The target is a bacterial muconolactone isomerase domain-containing protein.

Target sequence: MALFFVRATVTPPAGMPARTLYEIWDREAQAALKAMEAGVIKGLWKVAGQRVVIGILDLPDGDAIDQAIASLPIMQEMGPSVSWEVLPVRPYENFAADLRKAVSGS

Starting nanobody, numbered sequentially along its chain: EVQLVESGGGLVQAGESLRLSCAASGSSYNLFYFGWYRQPPGKQREGVAAIILGVVTKYAESVKGRFAISKANAKNTVYLQMNSLRPEDTAVYYCKVLDGRSDYWGQGTQVTVSS

The predicted pose of the binder on its target:
Amino acid sequence: MALFFVRATVTPPAGMPARTLYEIWDREAQAALKAMEAGVIKGLWKVAGQRVVIGILDLPDGDAIDQAIASLPIMQEMGPSVSWEVLPVRPYENFAADLRKAVSGS
Amino acid sequence: EVQLVESGGGLVQAGESLRLSCAASGSSYNLFYFGWYRQPPGKQREGVAAIILGVVTKYAESVKGRFAISKANAKNTVYLQMNSLRPEDTAVYYCKVLDGRSDYWGQGTQVTVSS
Repeated sequence: MALFFVRATVTPPAGMPARTLYEIWDREAQAALKAMEAGVIKGLWKVAGQRVVIGILDLPDGDAIDQAIASLPIMQEMGPSVSWEVLPVRPYENFAADLRKAVSGS
Repeated sequence: EVQLVESGGGLVQAGESLRLSCAASGSSYNLFYFGWYRQPPGKQREGVAAIILGVVTKYAESVKGRFAISKANAKNTVYLQMNSLRPEDTAVYYCKVLDGRSDYWGQGTQVTVSS
């Protein structure tokens, strides 16, 4: 299992009614909430004032990340309008422990 | 409206296997959750196994290592392979799917495991 930072940016096509976007995103939000309940999503935040969502996913690898993203309602319904940044991350505590070992070992 | 058709239940001896299937049709939206639940005689319905976003599988502790959930990629069909069955696995098994608007439940299929 590994941690991944994700950022999804939603850029609706020109002319898409707001209600259509909200209906699609509501279905997406329900899937996201279920994934949080299941422990797949460790944290998820809607960036205030922007059509951007950031989060932390707990999945085995990049294959699992791509499969999960492809399965999201928003990707199924308006995928070309969503862009992603995905970064593998480590708990800072683990990095700090590595530093302790590096500076204390001789 | 989403329709669920469950099949594969029956009567088997302890230690044998069964494979349940659930075919979903009529969905207007992506089904992101496929799950199996069971209701043992005289007990509340409990979760058995689920696939979430096509990649995350979860199992009840009592079935880990014996049951396997899978989904046919091109179809909205979910399977439950039940191996090493025990009498305590006797229950009505229900399929559940989610589309972000509603929960949809199957009618249930009986599984009976005799000693």

All structures and binding effects described here are inferred by computation rather than observed in experiments.

## Round 1: Y33R and L53F

Y33R with L53F gives a much worse predicted binder. In the parent sequence, the best design so far, Tyr33 of CDR1 rests against target Lys34. Leu53 of CDR2 touches target Ser71 and Leu72, and its backbone hydrogen-bonds to Ser71. The variant cannot be placed reliably on the target. Arginine may be repelled by the lysine, and phenylalanine may be too bulky for the leucine's place.

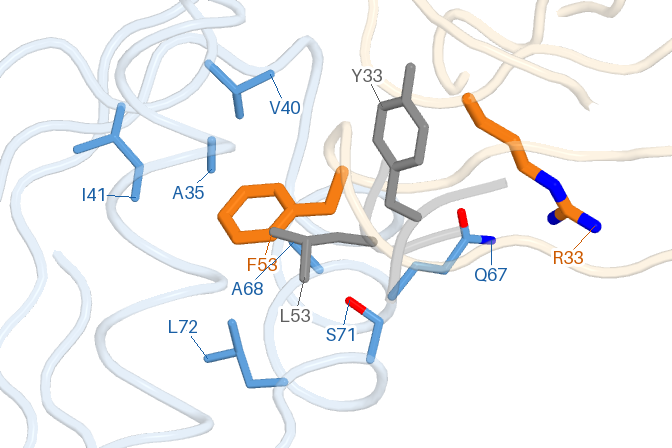
Y33R and L53F near target Val40, Ser71 and Leu72, with old side chains in gray, new ones in orange and target residues in blue. In every panel, a dashed line is a polar contact in that particular model; only those that persist from model to model count as bonds in the text.

## Round 2: Y33D and D99Y

Y33D and D99Y together probably impair predicted binding. Binder Asp99, in CDR3, only grazes target Arg27, so it has little contact to lose. Aspartate at position 33 could in principle pair with target Lys34, but it gives up the ring that lies against that residue. No dependable binding geometry emerges, and the two effects cannot be separated.

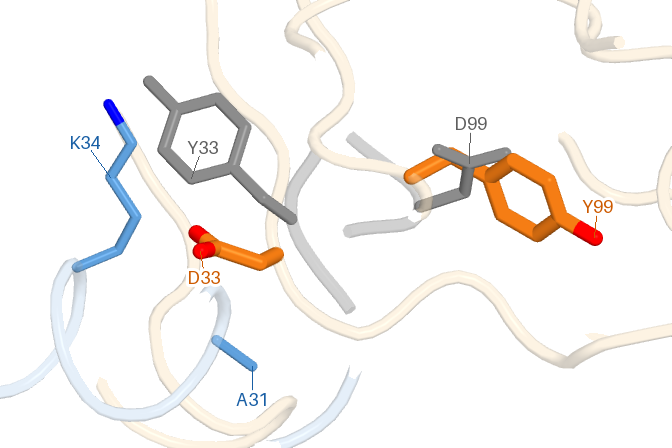
Y33D and D99Y, shown with target Ala31 and Lys34.

## Round 3: Y29F and L53N

If Y29F and L53N are introduced, the predicted verdict is severe impairment. Tyr29 of CDR1, which leans on target Arg27, loses its hydroxyl, while binder Leu53 becomes polar. The model finds no convincing arrangement for the complex. Asparagine is plausibly a poor partner for the hydrocarbon side chain of target Leu72, although either mutation could be responsible.

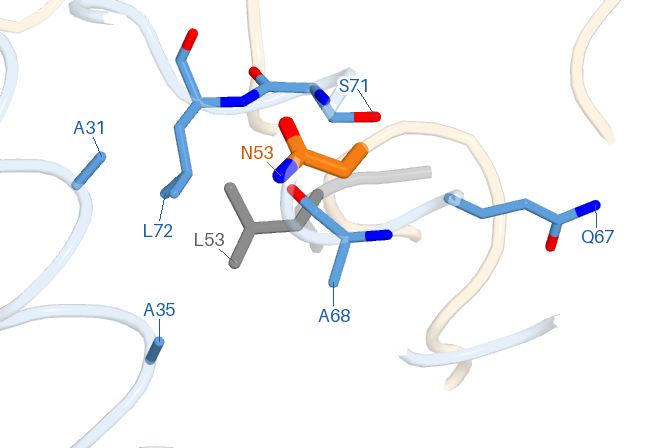
L53N laid onto the parent's pose, near target Ala68, Ser71 and Leu72.

## Round 4: L98R and R101Y

As far as predicted binding goes, L98R with R101Y is highly detrimental. In the parent's CDR3, Leu98 touches target Lys34, and Arg101 touches target Arg27 despite their like charges. Tyrosine would remove that repulsion, but Arg98 would add a positive charge near Lys34, which already has binder Lys96 close by. This explanation is tentative because the variant's position on the target is unresolved.

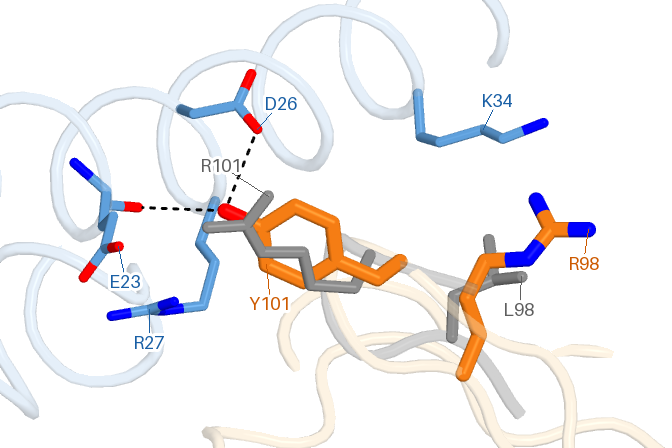
L98R and R101Y, shown with target Asp26, Arg27 and Lys34.

## Round 5: Y29L and D99E

With Y29L and D99E, predicted affinity is diminished relative to the parent sequence. Neither new side chain keeps a stable contact, so both positions let go of target Arg27. Binder Asn30 loses its hydrogen bond to the backbone of target Ser71, and binder Phe32 and Tyr33 leave target Lys34. New nonpolar contacts with target Ala35, Val40 and Pro73 apparently do not compensate.

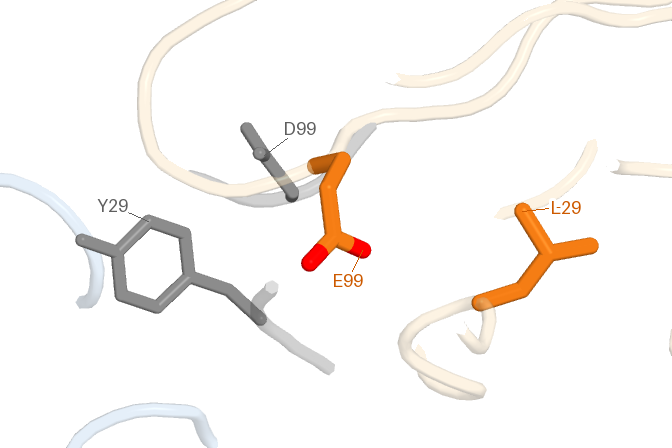
Y29L and D99E, with the parent laid onto the new pose and no target residue near enough to draw.

## Round 6: L53Q and G54Q

L53Q and G54Q are evaluated together, and the computed call is strongly unfavorable. These CDR2 neighbors both face target Ser71, which Gly54 just brushes. Two glutamines replace a hydrophobic contact and a flexible glycine with long polar side chains, which may be costly to bury. No trustworthy model of the complex is available to test that idea.

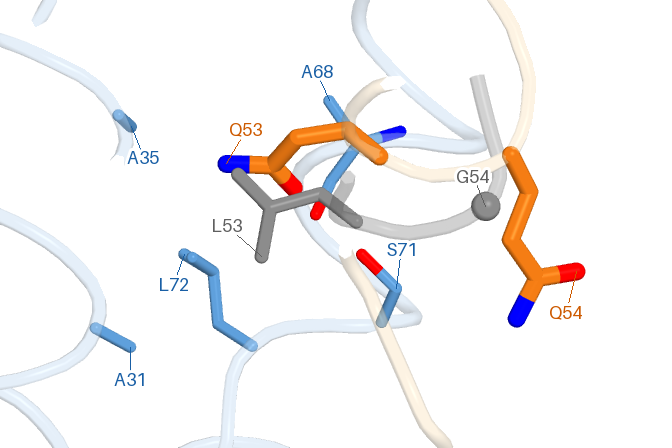
L53Q and G54Q near target Ala68, Ser71 and Leu72.

## Round 7: Y29L and L53I

Y29L with L53I makes a far worse predicted binder. The binder gives up the ring that meets target Arg27, and the side chain against target Ser71 and Leu72 now branches closer to the backbone. The variant has no well-defined placement. Both replacements are hydrophobic, suggesting that shape also matters at one or both positions.

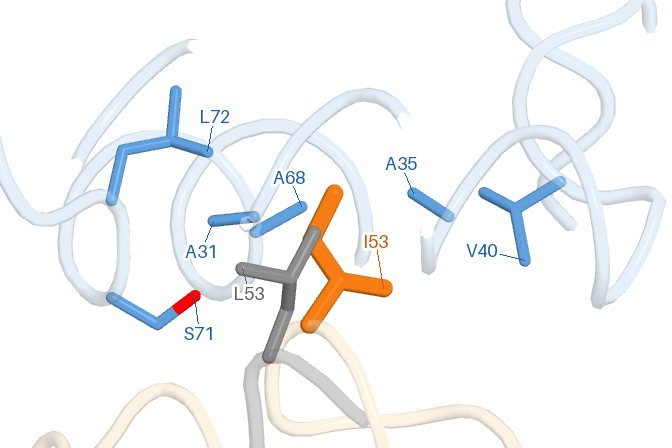
L53I near target Val40, Ala68, Ser71 and Leu72.

## Round 8: Y29D and R101F

Y29D and R101F are predicted to cause a probable, large impairment. Both binder positions contact target Arg27 in the parent sequence. Adding a negative charge and removing a positive one should suit an arginine, yet the variant cannot be docked with any certainty. Simple charge matching does not explain this result.

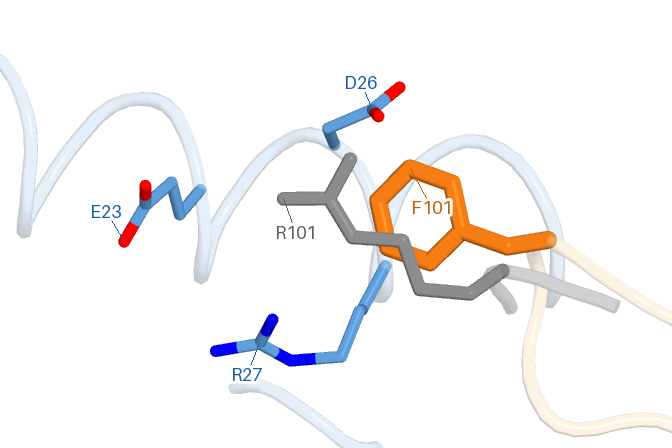
R101F, shown with target Glu23, Asp26 and Arg27.

## Round 9: F32Y and D103E

If F32Y and D103E are introduced, the predicted verdict is improvement. Tyr32 of CDR1 keeps the phenylalanine's contacts with target Gln30, Ala31 and Lys34. Position 103, in CDR3, makes no lasting contact before or after.

The contacts that change are elsewhere in CDR1. Binder Tyr29 moves from target Arg27 to Gln76 and Glu77. Binder Asn30 trades its hydrogen bond to target Ser71 and its packing against Gln76 for a bond from its own backbone to Gln76. The added hydroxyl may encourage this shift, but neither mutation is tested alone. Both enter the parent sequence.

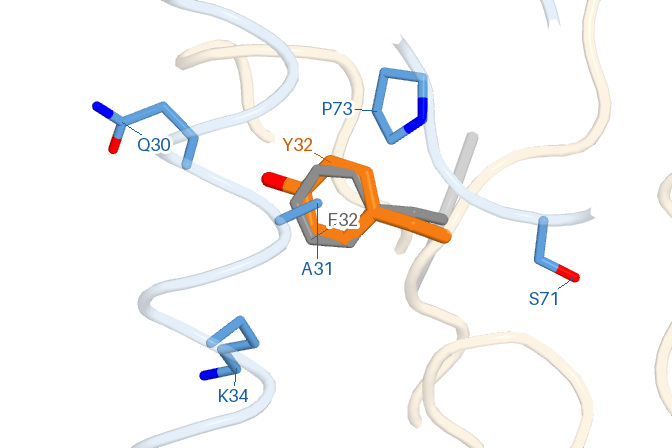
F32Y near target Gln30, Ala31, Lys34 and Pro73.

## Round 10: Y29F and Y33F

For predicted binding, Y29F with Y33F is very detrimental. Each mutation removes a hydroxyl. Binder Phe33 still lies against target Lys34, but Phe29 loses target Glu77 and scarcely reaches Gln76. Binder Asn30 loses its backbone hydrogen bond, and binder Lys96 and Arg101 approach the like charges of target Lys34 and Arg27. The pattern suggests that the Tyr29 hydroxyl helps seat CDR1 on this polar patch.

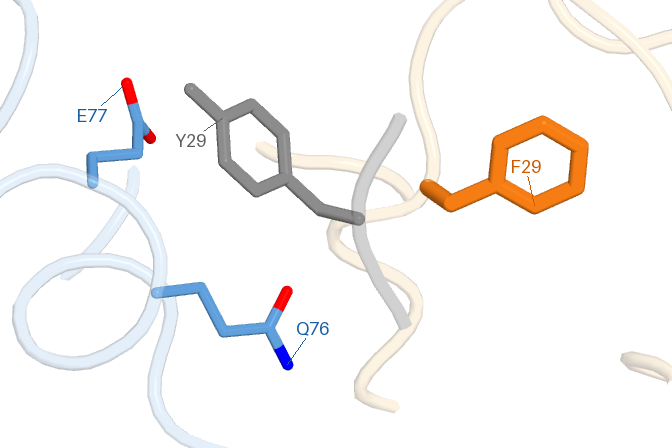
Y29F beside target Gln76 and Glu77.

## Round 11: Y29H and G100W

With Y29H and G100W, predicted affinity falls far below that of the parent sequence. Histidine offers target Gln76 and Glu77 a shorter side chain than tyrosine. Gly100 of CDR3 lightly touches target Arg27 and Gln30, where there may be no room for tryptophan. The variant yields no reliable complex, so both explanations remain conjectures.

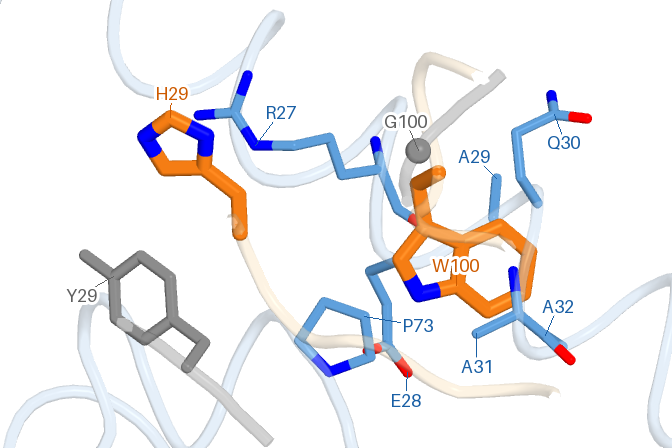
G100W and Y29H laid onto the parent's pose, with target Arg27, Gln30, Ala31 and Pro73.

## Round 12: Y33F and D99Y

Y33F and D99Y are assessed as a pair, and the computed call is favorable. Binder Phe33 preserves the contact with target Lys34. Where Asp99 had no persistent contact, Tyr99 lies against target Arg27 and Pro73 and hydrogen-bonds to Glu77. Binder Tyr32 shifts from target Lys34 to Pro73, and the backbone of binder Gly54 bonds to target Gln67, while binder Val55 leaves target Ala68.

The new ring is the likeliest source of the gain, although it is not isolated. Each mutation has already appeared with a different partner, in rounds 2 and 10, which shows that a losing pair need not condemn both members. Both are carried forward.

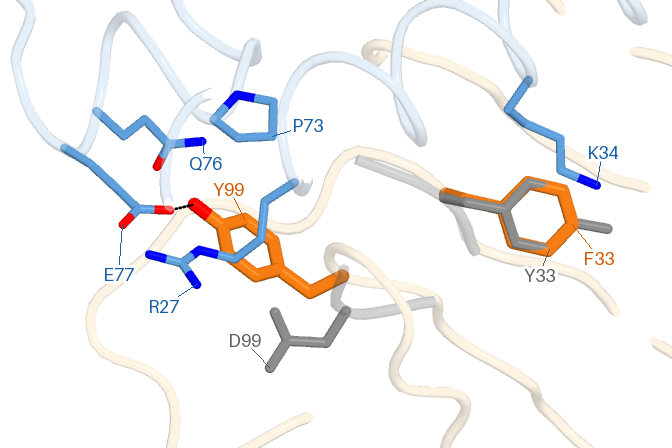
D99Y and Y33F, shown with target Arg27, Lys34, Pro73 and Glu77.

## Round 13: Y99W

Y99W gives a better predicted binder. Binder Trp99 keeps the contacts with target Arg27 and Pro73, and rests against Glu77 in place of the tyrosine's hydrogen bond. The bond from binder Gly54 to target Gln67 also disappears. Because this mutation stands alone, the gain belongs to it: the broader ring presumably covers enough surface to outweigh two lost hydrogen bonds. Trp99 joins the parent sequence.

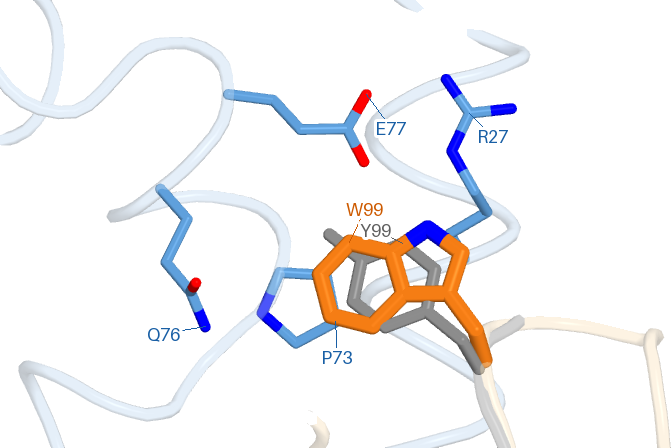
Y99W among target Arg27, Pro73, Gln76 and Glu77.

## Round 14: G54N and W99E

G54N with W99E probably impairs predicted binding. Binder Asn54 gains hydrogen bonds to target Ser71 and, through its backbone, Gln67. Glu99, however, retains none of the tryptophan's contacts, and binder Tyr29 and Asn30 drift back toward their starting partners, target Arg27 and Ser71. Glutamate lacks a flat face to lay against target Pro73 and may be repelled by Glu77. The added hydrogen bonds do not appear to repay that loss.

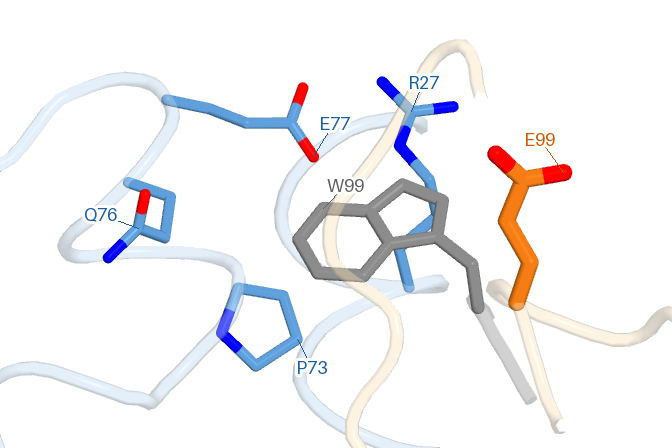
W99E among target Arg27, Pro73, Gln76 and Glu77.

## Round 15: F33E and I52E

If F33E and I52E are introduced, the expected result for binding is severe impairment. Binder Phe33 contacts target Lys34, and Ile52 of CDR2 contacts target Ala38. With two glutamates, the binding geometry becomes uncertain. Alanine offers a charge no partner, and the lysine may serve mainly as a hydrocarbon surface, since every charged replacement tried at position 33 belongs to a losing pair.

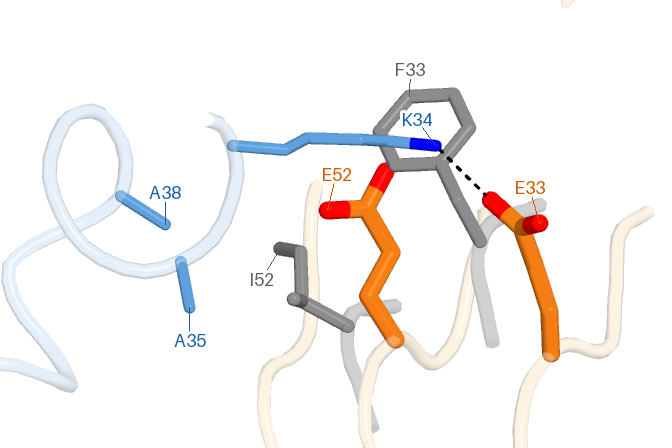
I52E and F33E near target Lys34, Ala35 and Ala38.

## Round 16: Y29L and L98F

In terms of predicted binding, Y29L with L98F is strongly detrimental. Binder Leu29 keeps target Glu77 but loses Gln76. Binder Phe98 still touches target Lys34, which now meets binder Tyr32 instead of Phe33, and binder Leu53 slips from target Ser71 toward Ala35. The larger residue at 98 may disturb its neighbors. Binder Lys96 also moves away from target Lys34, but that relief is evidently insufficient.

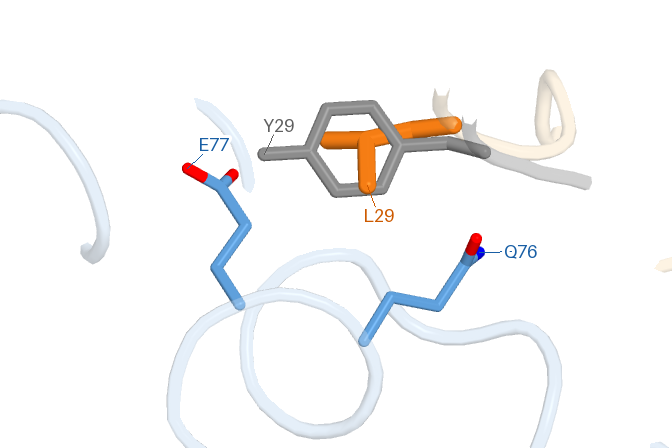
Y29L beside target Gln76 and Glu77.

## Round 17: Y32N

With Y32N, predicted affinity is lower than in the parent sequence. Binder Tyr32 lies against target Ala31 and Pro73. Asn32 abandons both and forms two hydrogen bonds with target Ser71, one to its backbone. Binder Leu53 loses its packing against that serine, while CDR2 picks up target Ala35 and Val40. This single mutation suggests that a ring covering nonpolar surface is worth more here than extra hydrogen bonds.

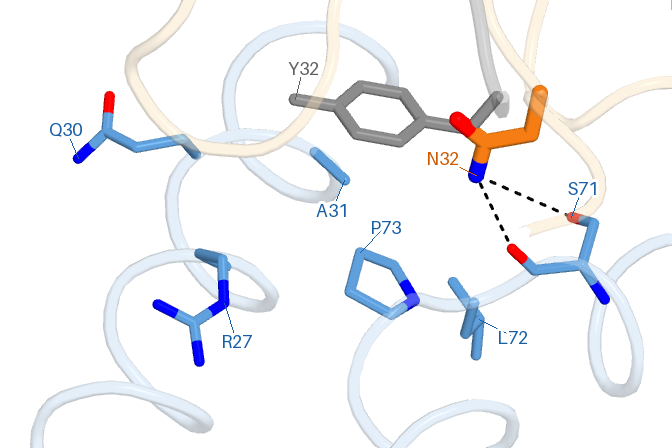
Y32N near target Ala31, Ser71 and Pro73.

## Round 18: L53I and L98F

L53I and L98F are evaluated together, and the prediction is strongly unfavorable. Binder Ile53 keeps target Ala68 and the backbone bond to Ser71, but exchanges packing against Ser71 and Leu72 for Val40. Binder Phe98 stays on target Lys34, while binder Arg101 loses its packing against target Asp26. Leucine's shape may fit better at either position. Each mutation also appears in an earlier losing pair, so neither can be blamed alone.

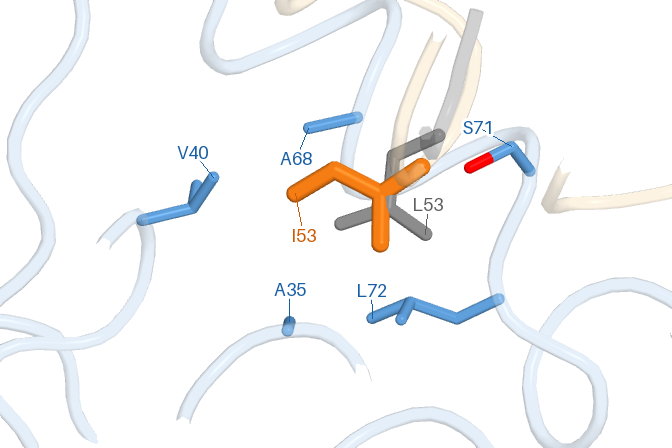
L53I near target Val40, Ala68, Ser71 and Leu72.

## Round 19: Y29N and Y32D

Y29N with Y32D produces a much worse predicted binder. Binder Asn29 loses target Glu77 and only skims Gln76, while binder Asp32 keeps target Ala31 but loses Pro73. Binder Phe33 leaves target Lys34, although binder Trp99 gains Gln76. Short polar side chains seem unable to span the surfaces that the two tyrosines cover.

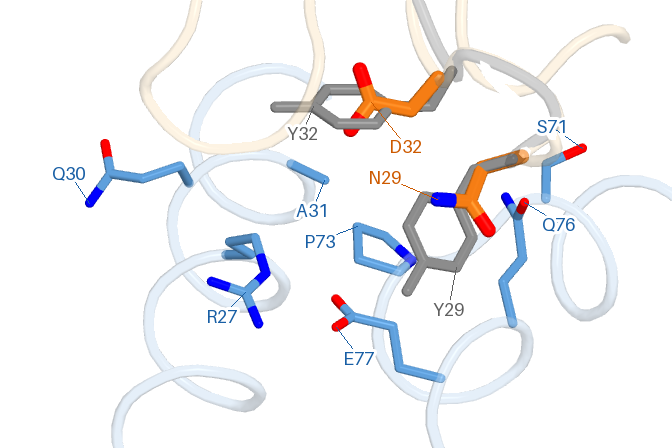
Y32D and Y29N, shown with target Ala31, Pro73, Gln76 and Glu77.

## What the target asks of a binder

The best design comes from round 13 and carries F32Y, Y33F, D99W and D103E. It is predicted to bind far better than the starting nanobody, and its interface is modelled with confidence.

Final sequence: EVQLVESGGGLVQAGESLRLSCAASGSSYNLYFFGWYRQPPGKQREGVAAIILGVVTKYAESVKGRFAISKANAKNTVYLQMNSLRPEDTAVYYCKVLWGRSEYWGQGTQVTVSS

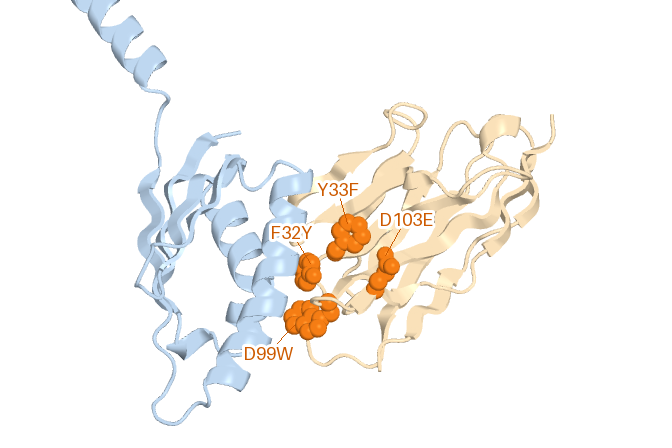
The final complex, with the target in pale blue, the binder in pale orange and side chains that differ from the start as orange spheres.

The predictions favor aromatic rings across this largely helical site. The firmest evidence is for binder Trp99, against target Arg27, Pro73 and Glu77, and binder Tyr32, against target Ala31 and Pro73. Paired mutations also support tyrosine at binder position 29, facing target Gln76 and Glu77, and either phenylalanine or tyrosine at 33, against target Lys34.

Leucine is favored at binder position 53, against target Ala68, Ser71 and Leu72, and at 98, against target Lys34, although neither is varied alone. The modelled interface is completed by binder Asn30 and Lys58, which hydrogen-bond to target Gln76 and Ala38, and binder Arg101, which forms a salt bridge with target Asp26. Binder Ile52, Val55 and Val56 add small nonpolar contacts.

The predictions disfavor exchanging these rings and leucines for polar or charged side chains, even when a nearby target charge seems to invite it. They also give no support to large residues in place of binder Gly54 or Gly100. On this surface, broad and well-fitted packing is generally predicted to count for more than added hydrogen bonds.